Q: A conserved serine in acyl carrier protein holds the phosphopantetheine arm that carries growing fatty acid chains. That serine lies in the site considered here, on the Brucella protein, and the starting design is a 79-residue minibinder.

Target sequence: MATVFERIRNVLVELLGVETSAVTPESTFVGDLGCDSLDLVELVIVIEDEFNVEICDDEAELIVTVSDAVREVERLVGEVA

Starting binder sequence: SAEEEIYEEVKERARGVAPEEAVDYSISEIKEIMRPIFDEAFEELEEEHGAEEVEEFRAEIEYRLFREFMRRLREIRRQ

Predicted complex (target, then binder):
Amino acid sequence: MATVFERIRNVLVELLGVETSAVTPESTFVGDLGCDSLDLVELVIVIEDEFNVEICDDEAELIVTVSDAVREVERLVGEVA
Amino acid sequence: SAEEEIYEEVKERARGVAPEEAVDYSISEIKEIMRPIFDEAFEELEEEHGAEEVEEFRAEIEYRLFREFMRRLREIRRQ
Repeated sequence: MATVFERIRNVLVELLGVETSAVTPESTFVGDLGCDSLDLVELVIVIEDEFNVEICDDEAELIVTVSDAVREVERLVGEVA
Repeated sequence: SAEEEIYEEVKERARGVAPEEAVDYSISEIKEIMRPIFDEAFEELEEEHGAEEVEEFRAEIEYRLFREFMRRLREIRRQ
């Protein structure tokens, strides 16, 4: 059973072409993984579809590291009835 | 505010692609279509407003506009 982190890491590898080992909880999307603003939108939408959640703009704005994305997805998945 | 004025001006310049026209494209394809449109719009705006002011807000404005475009596309696909 893949964890939320592992599933997000797989998305990042597929979308950005980064090495699996480059993706850690501390990795920043912009500084470490090389995302620009459009990559971030694509990423958020793919994550929303992967987990069947919606991440509002205010919450998405706070996502800087991989762990931030994991935390937000875990929160949202726990709220889905 | 200066950010909201720039946002509206970029939105106007980037109207070249409507969500209805993009229903069959992947998000990756839409991203690559939108990138040069944003590049051109910001280049024009920097000439009119000065690069420093425009560049301060560019990433946020691109994010907001592309995110909004994808929201509208998602609504169209649900119909």

How do the two meet?

A: All structures and binding effects here are computed rather than measured, and may be mistaken. The binder's second and third helices cover the target's serine, Ser37, and a hydrophobic strip of Leu38, Leu40, Val41 and Ile45. Acidic target residues surround the strip, including Asp36, Asp39, Glu42, Glu48 and Asp57.

Q: What does the binder mutation E68K do?

A: It ranks about level with the start, which remains the current lead. Neither glutamate nor lysine at this third-helix position holds a steady contact with the target. The binder's Arg71 gains a hydrogen bond to the backbone of the target's Ile55, with no evident benefit.

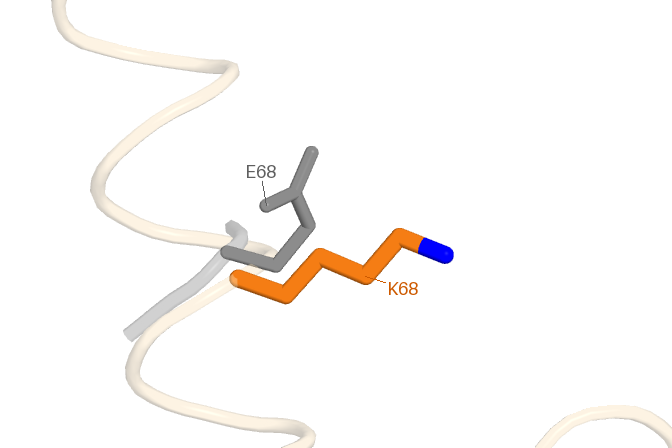
E68K, with no target residue near enough to draw; close-ups show old side chains in gray, new ones in orange and target residues in blue. These views use one predicted model apiece and draw its polar contacts as dashes; the discussion ignores those that don't recur across predictions.

Q: What about R67L, next door?

A: The predicted effect is positive, and this variant becomes the current lead. The binder's Arg67 lies against the target's Val41, forms salt bridges with Glu48 and Asp57, and hydrogen-bonds to the Ile55 backbone. Leucine packs against Val41 and Asp57, while the binder's Arg71 picks up the Glu48 and Ile55 contacts. Leucine probably suits the hydrophobic strip better, and a neighbor can cover the polar work.

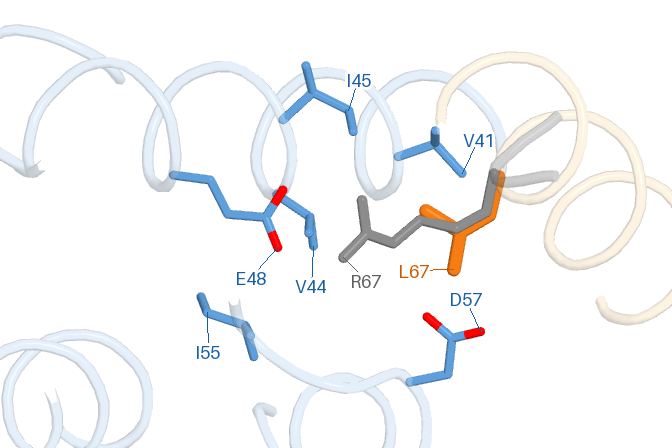
R67L beside the target's Val41, Glu48, Ile55 and Asp57.

Q: And R71M?

A: It ranks far lower than the current lead. Methionine has no charge to replace the binder arginine's salt bridges with the target's Glu48 and Asp57, nor can its side chain donate the hydrogen bond to Ile55. Those losses may contribute, but the variant yields no reliable bound arrangement to inspect.

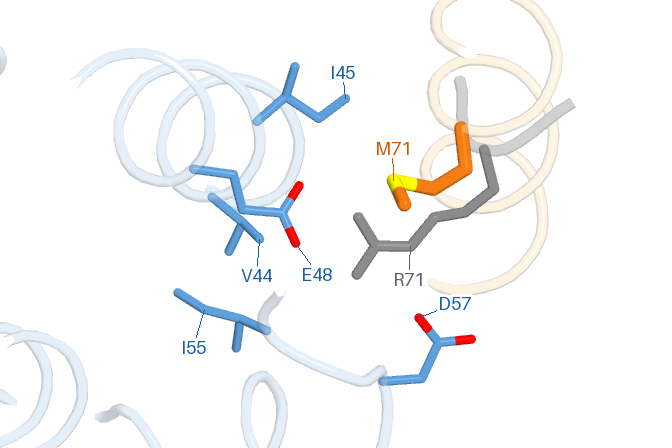
R71M near the target's Glu48, Ile55 and Asp57.

Q: How does S28E fare, on the second helix?

A: S28E is predicted to impair binding and is dropped. The binder's Ser28 only grazes the target's Glu42, whereas glutamate puts a second negative charge close to it. Repulsion is the likely cause, and the binder's Ile27 also loses its packing against the target's Ile45.

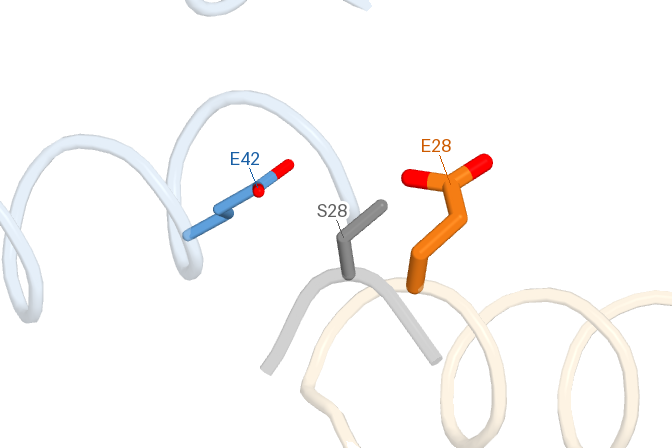
S28E next to the target's Glu42.

Q: What happens with E62S+R71Y?

A: The predicted effect is neutral, so the current lead stays. Binder position 62 brushes the target's Ser37 and Leu38 with either side chain. Tyr71 gives up the arginine's salt bridges and hydrogen bond, making only glancing contact with the target's Glu48 and Ile55, and the binder's Arg35 and Leu67 each lose some packing. The contacts don't explain why this pair is tolerated when R71M is not, but a charge at 71 is apparently not indispensable.

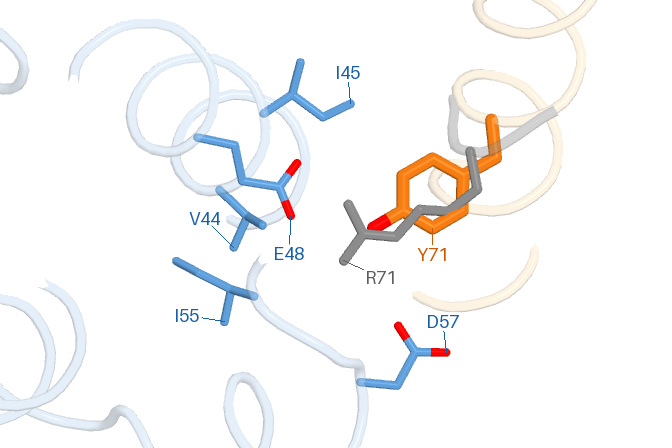
R71Y, from E62S+R71Y, near the target's Glu48, Ile55 and Asp57.

Q: What comes of Y63F?

A: This variant ranks higher and takes over as the current lead. The binder's Tyr63, on the third helix, rests on the target's Leu40 and Val41. Phenylalanine keeps both and adds Ala60 and Glu61. Without a hydroxyl that is costly to bury, the ring can plausibly settle more fully into this largely nonpolar patch.

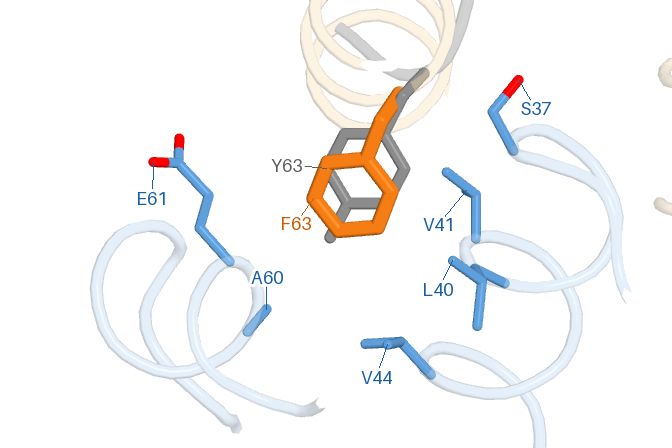
Y63F among the target's Leu40, Val41, Ala60 and Glu61.

Q: And F66G+E68K?

A: Together they are predicted to impair binding, and neither is kept. The binder's Phe66 covers the target's Leu38 and Val41, while glycine hardly reaches Val41. Lys68 now forms a salt bridge with the target's Asp57, and the binder's Phe63, Leu67 and Met70 gain hydrophobic contacts. However, Leu67 leaves Asp57, and the binder's Arg78 loses a salt bridge with the target's Glu54. The missing ring is the likelier culprit, though this pair alone cannot establish that.

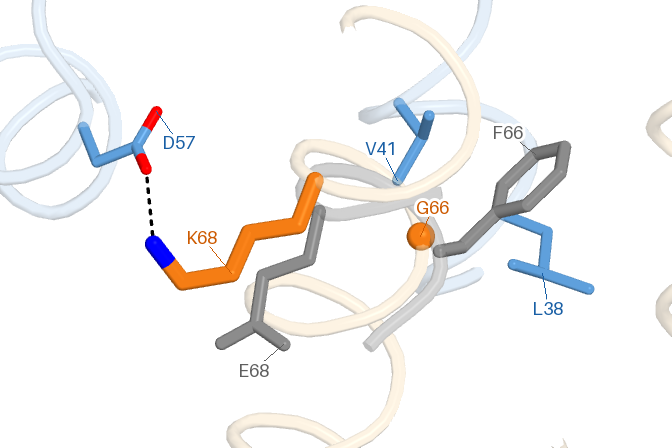
F66G+E68K with the target's Leu38, Val41 and Asp57.

Q: How does F63Y+R74H compare?

A: Its predicted effect is strongly negative, so it is set aside. No dependable pose emerges. The pair restores the less favored tyrosine at binder position 63 and replaces Arg74, which forms a salt bridge with the target's Glu48, with a shorter, mostly uncharged histidine. Earlier designs dock with Tyr63, which casts suspicion on His74, but that mutation is not isolated.

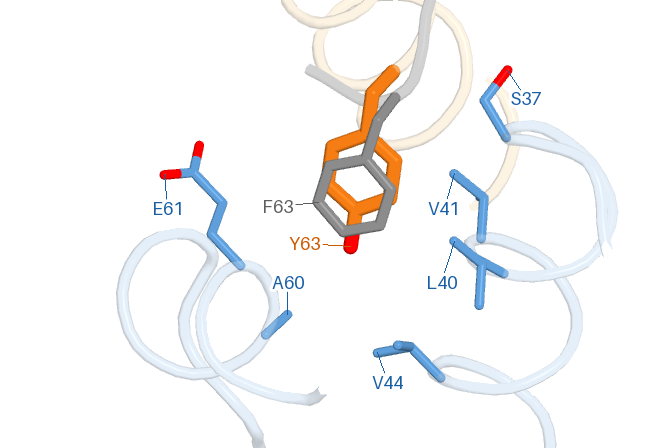
F63Y, from F63Y+R74H, among the target's Leu40, Val41, Ala60 and Glu61.

Q: What does I27S do?

A: The ranking is essentially unchanged, and so is the current lead. The binder's Ile27, on the second helix, packs against the target's Glu42 and Ile45. Serine loses Ile45 but still touches Glu42 and hydrogen-bonds to it, as does the backbone of the binder's Ser28. The polar gains seem to offset the lost packing.

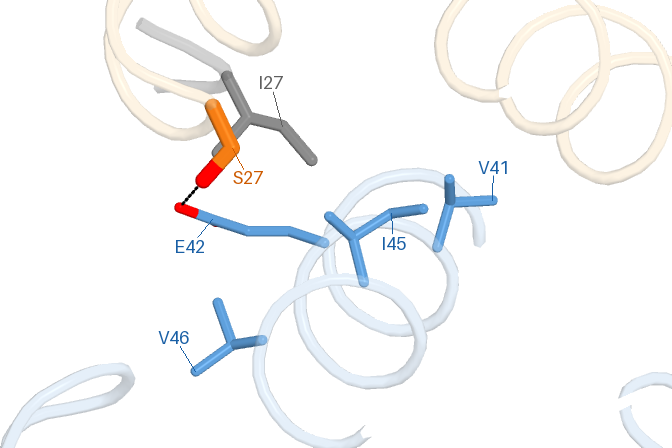
I27S beside the target's Glu42 and Ile45.

Q: What about F66G by itself?

A: It is predicted to impair binding severely and is not kept. Again the binder loses its cover over the target's Leu38 and nearly all of this position's contact with Val41. The binder's Phe63 and Leu67 reach the target's Val44, and Met70 reaches Val41, but these seem poor substitutes for the ring. Glycine may also destabilize the helix. The milder drop with E68K included suggests that the lysine's salt bridge to the target's Asp57 cushions the loss.

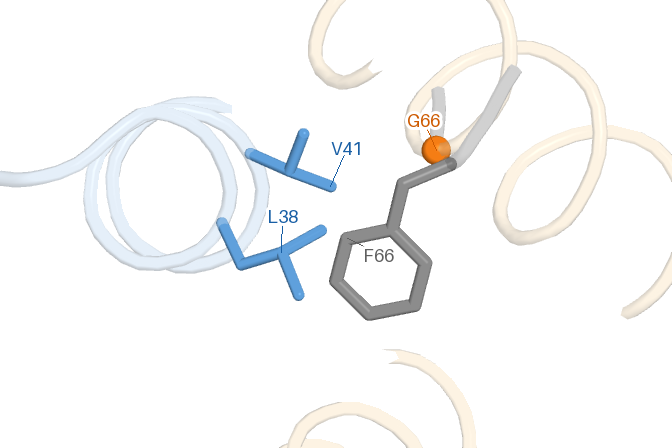
F66G opposite the target's Leu38 and Val41.

Q: And E43A?

A: It ranks alongside the current lead without replacing it. This second-helix binder position has no lasting contact with the target as either glutamate or alanine, so removing its charge appears to matter little.

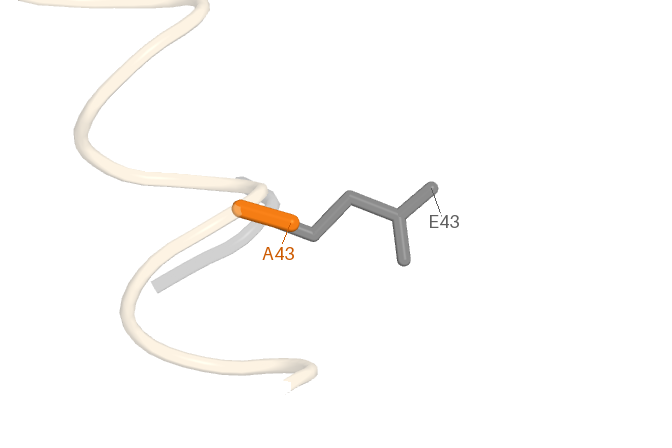
E43A, with no target residue close enough to be drawn.

Q: What is the result of I27V+E62N?

A: The pair is predicted to improve binding, and both mutations enter the current lead. The binder's smaller Val27 keeps the packing against the target's Glu42 and Ile45, and the adjacent Ser28 gains a hydrogen bond to Glu42. At binder position 62, asparagine trades the glutamate's hydrogen bond with the target's Ser37 for packing against Leu38. A closer fit near Glu42 or one less negative charge facing an acidic target could help, but the credit cannot be divided.

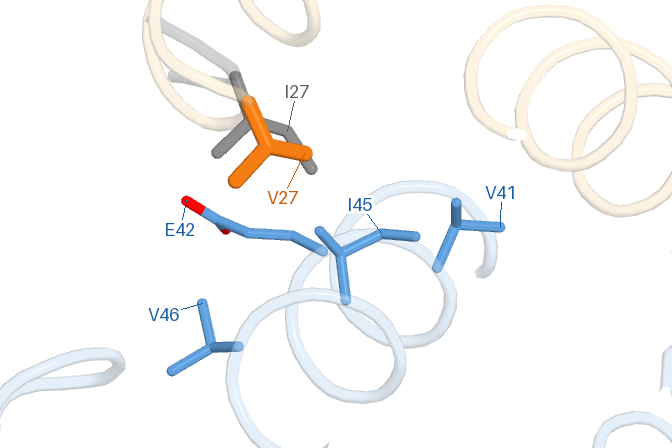
I27V, from I27V+E62N, beside the target's Glu42 and Ile45.

Q: How about F66G+R71K?

A: This variant ranks much lower and is discarded. The binder's Lys71 preserves the arginine's bonds with the target's Glu48, Asp57 and Ile55 and adds packing against Ile45. Gly66 only skims the target's Leu38 and Val41. Elsewhere, the binder's Ser28 loses its hydrogen bond, and its Glu60 comes close to the like-charged Glu61 of the target. F66G alone has a similarly large effect on an earlier lead, so lysine need not be at fault.

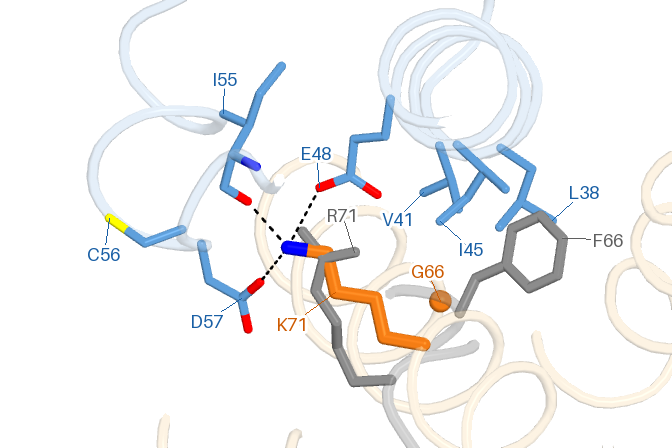
F66G+R71K with the target's Leu38, Val41, Ile45, Glu48, Ile55 and Asp57.

Q: What does R35K+M70F do?

A: The predicted effect is sharply negative, and the current lead stands. The binder's Arg35, on the second helix, forms salt bridges with the target's Asp36 and Asp39 and packs against Leu38. Lysine holds none of these despite having the same charge. On the third helix, Phe70 adds the target's Val41 to methionine's contact with Ile45, yet the binder's Val27, Ser28 and Phe38 all lose contacts. Lysine may lack the needed reach, or the bulky ring may push the second helix away, or both.

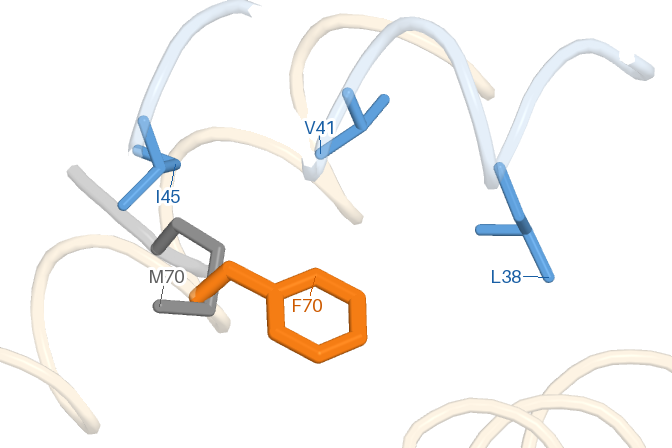
M70F, from R35K+M70F, near the target's Leu38, Val41 and Ile45.

Q: What does E68K do on the current lead?

A: The predicted effect is negligible, and it is not adopted. Neither side chain at binder position 68 engages the target steadily. The lysine's salt bridge appears only in the variant that also lacks Phe66.

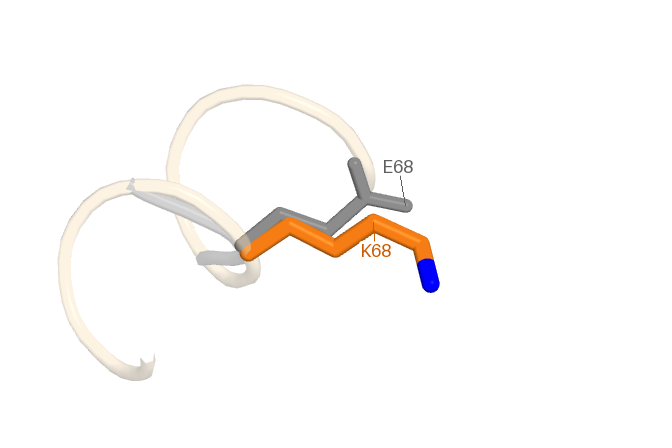
E68K, with no target residue within drawing range.

Q: And A22L+N62E?

A: It ranks about the same, leaving the current lead in place. Binder position 22, in a loop, has no steady target contact before or after. Glu62 swaps packing against the target's Leu38 for a hydrogen bond to Ser37, while the backbone of the binder's Ala59 loses its own bond to that serine. This looks like an even trade. It hints that Val27 matters more to the earlier gain, although the accompanying A22L prevents a clean comparison.

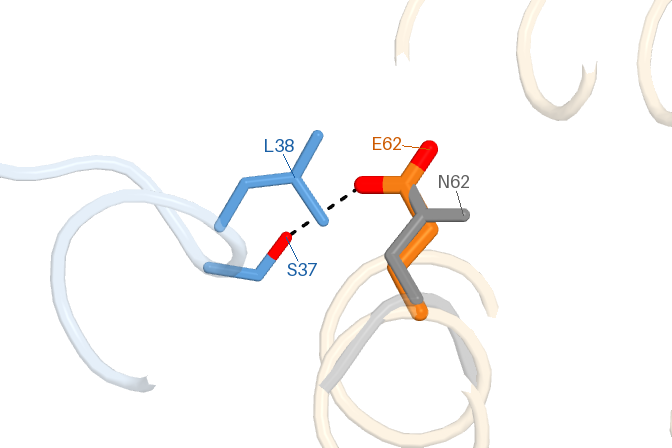
N62E, from A22L+N62E, beside the target's Ser37 and Leu38.

Q: What about V23L+E40R?

A: No real change in binding is predicted, and neither mutation is carried forward. Binder position 23 lies in a loop and position 40 on the second helix, and neither makes steady contact before or after. Added positive charge seems to offer little without a partner on the target.

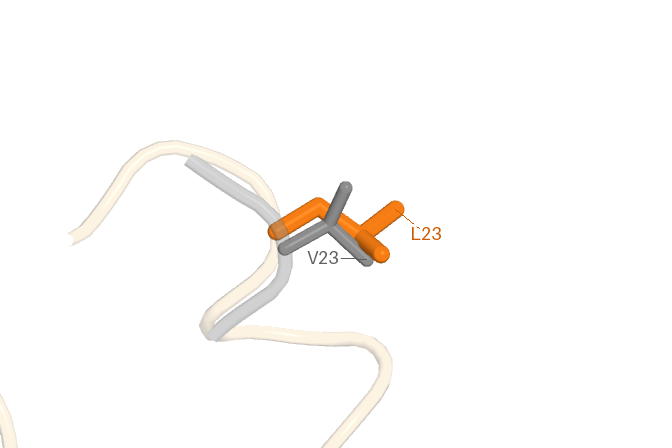
V23L, from V23L+E40R, with no target residue near enough to show.

Q: Which design comes out best overall?

A: The one carrying I27V+E62N+Y63F+R67L, which ranks far higher than the start and has a confidently predicted interface.

Final binder sequence: SAEEEIYEEVKERARGVAPEEAVDYSVSEIKEIMRPIFDEAFEELEEEHGAEEVEEFRAEINFRLFLEFMRRLREIRRQ

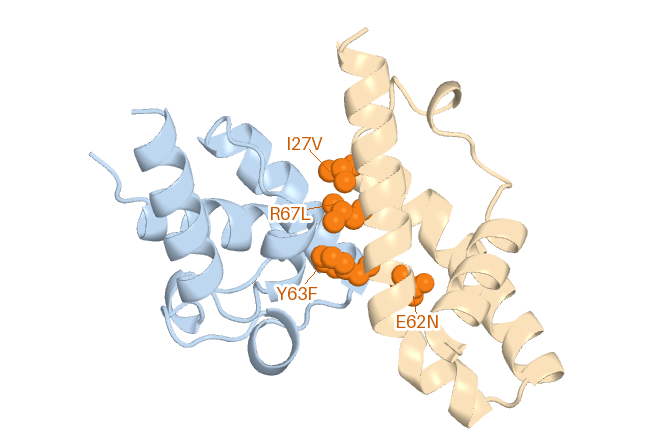
The whole final complex, with the target in pale blue, the binder in pale orange and side chains that differ from the start as orange spheres.

Q: What does this target want from a binder?

A: The predictions favor a hydrophobic center on the binder's third helix. Phe63 covers the target's Leu40, Val41 and Ala60, Phe66 covers Leu38 and Val41, Leu67 meets Val41, and Met70 meets Ile45. Phenylalanine is preferred to tyrosine at 63, and leucine to arginine at 67. From the second helix, the binder's Phe38 adds packing against Leu38, and the compact Val27 against Glu42 and Ile45.

Around that center, the favored design pairs positive side chains with the target's acids. The binder's Lys31 meets Asp39 and Glu42, Arg35 meets Asp36 and Asp39, Arg71 meets Glu48 and Asp57, Arg74 meets Glu48, and Arg78 meets Glu54. Small, neutral Ser28 hydrogen-bonds to the target's Glu42, while binder position 62 accepts several polar side chains.

The predictions argue against glycine at binder position 66, glutamate at 28 and methionine at 71. They also disfavor F63Y+R74H and R35K+M70F, though only as pairs. Mutations away from the interface, even those that make the binder more positive, bring no predicted gain.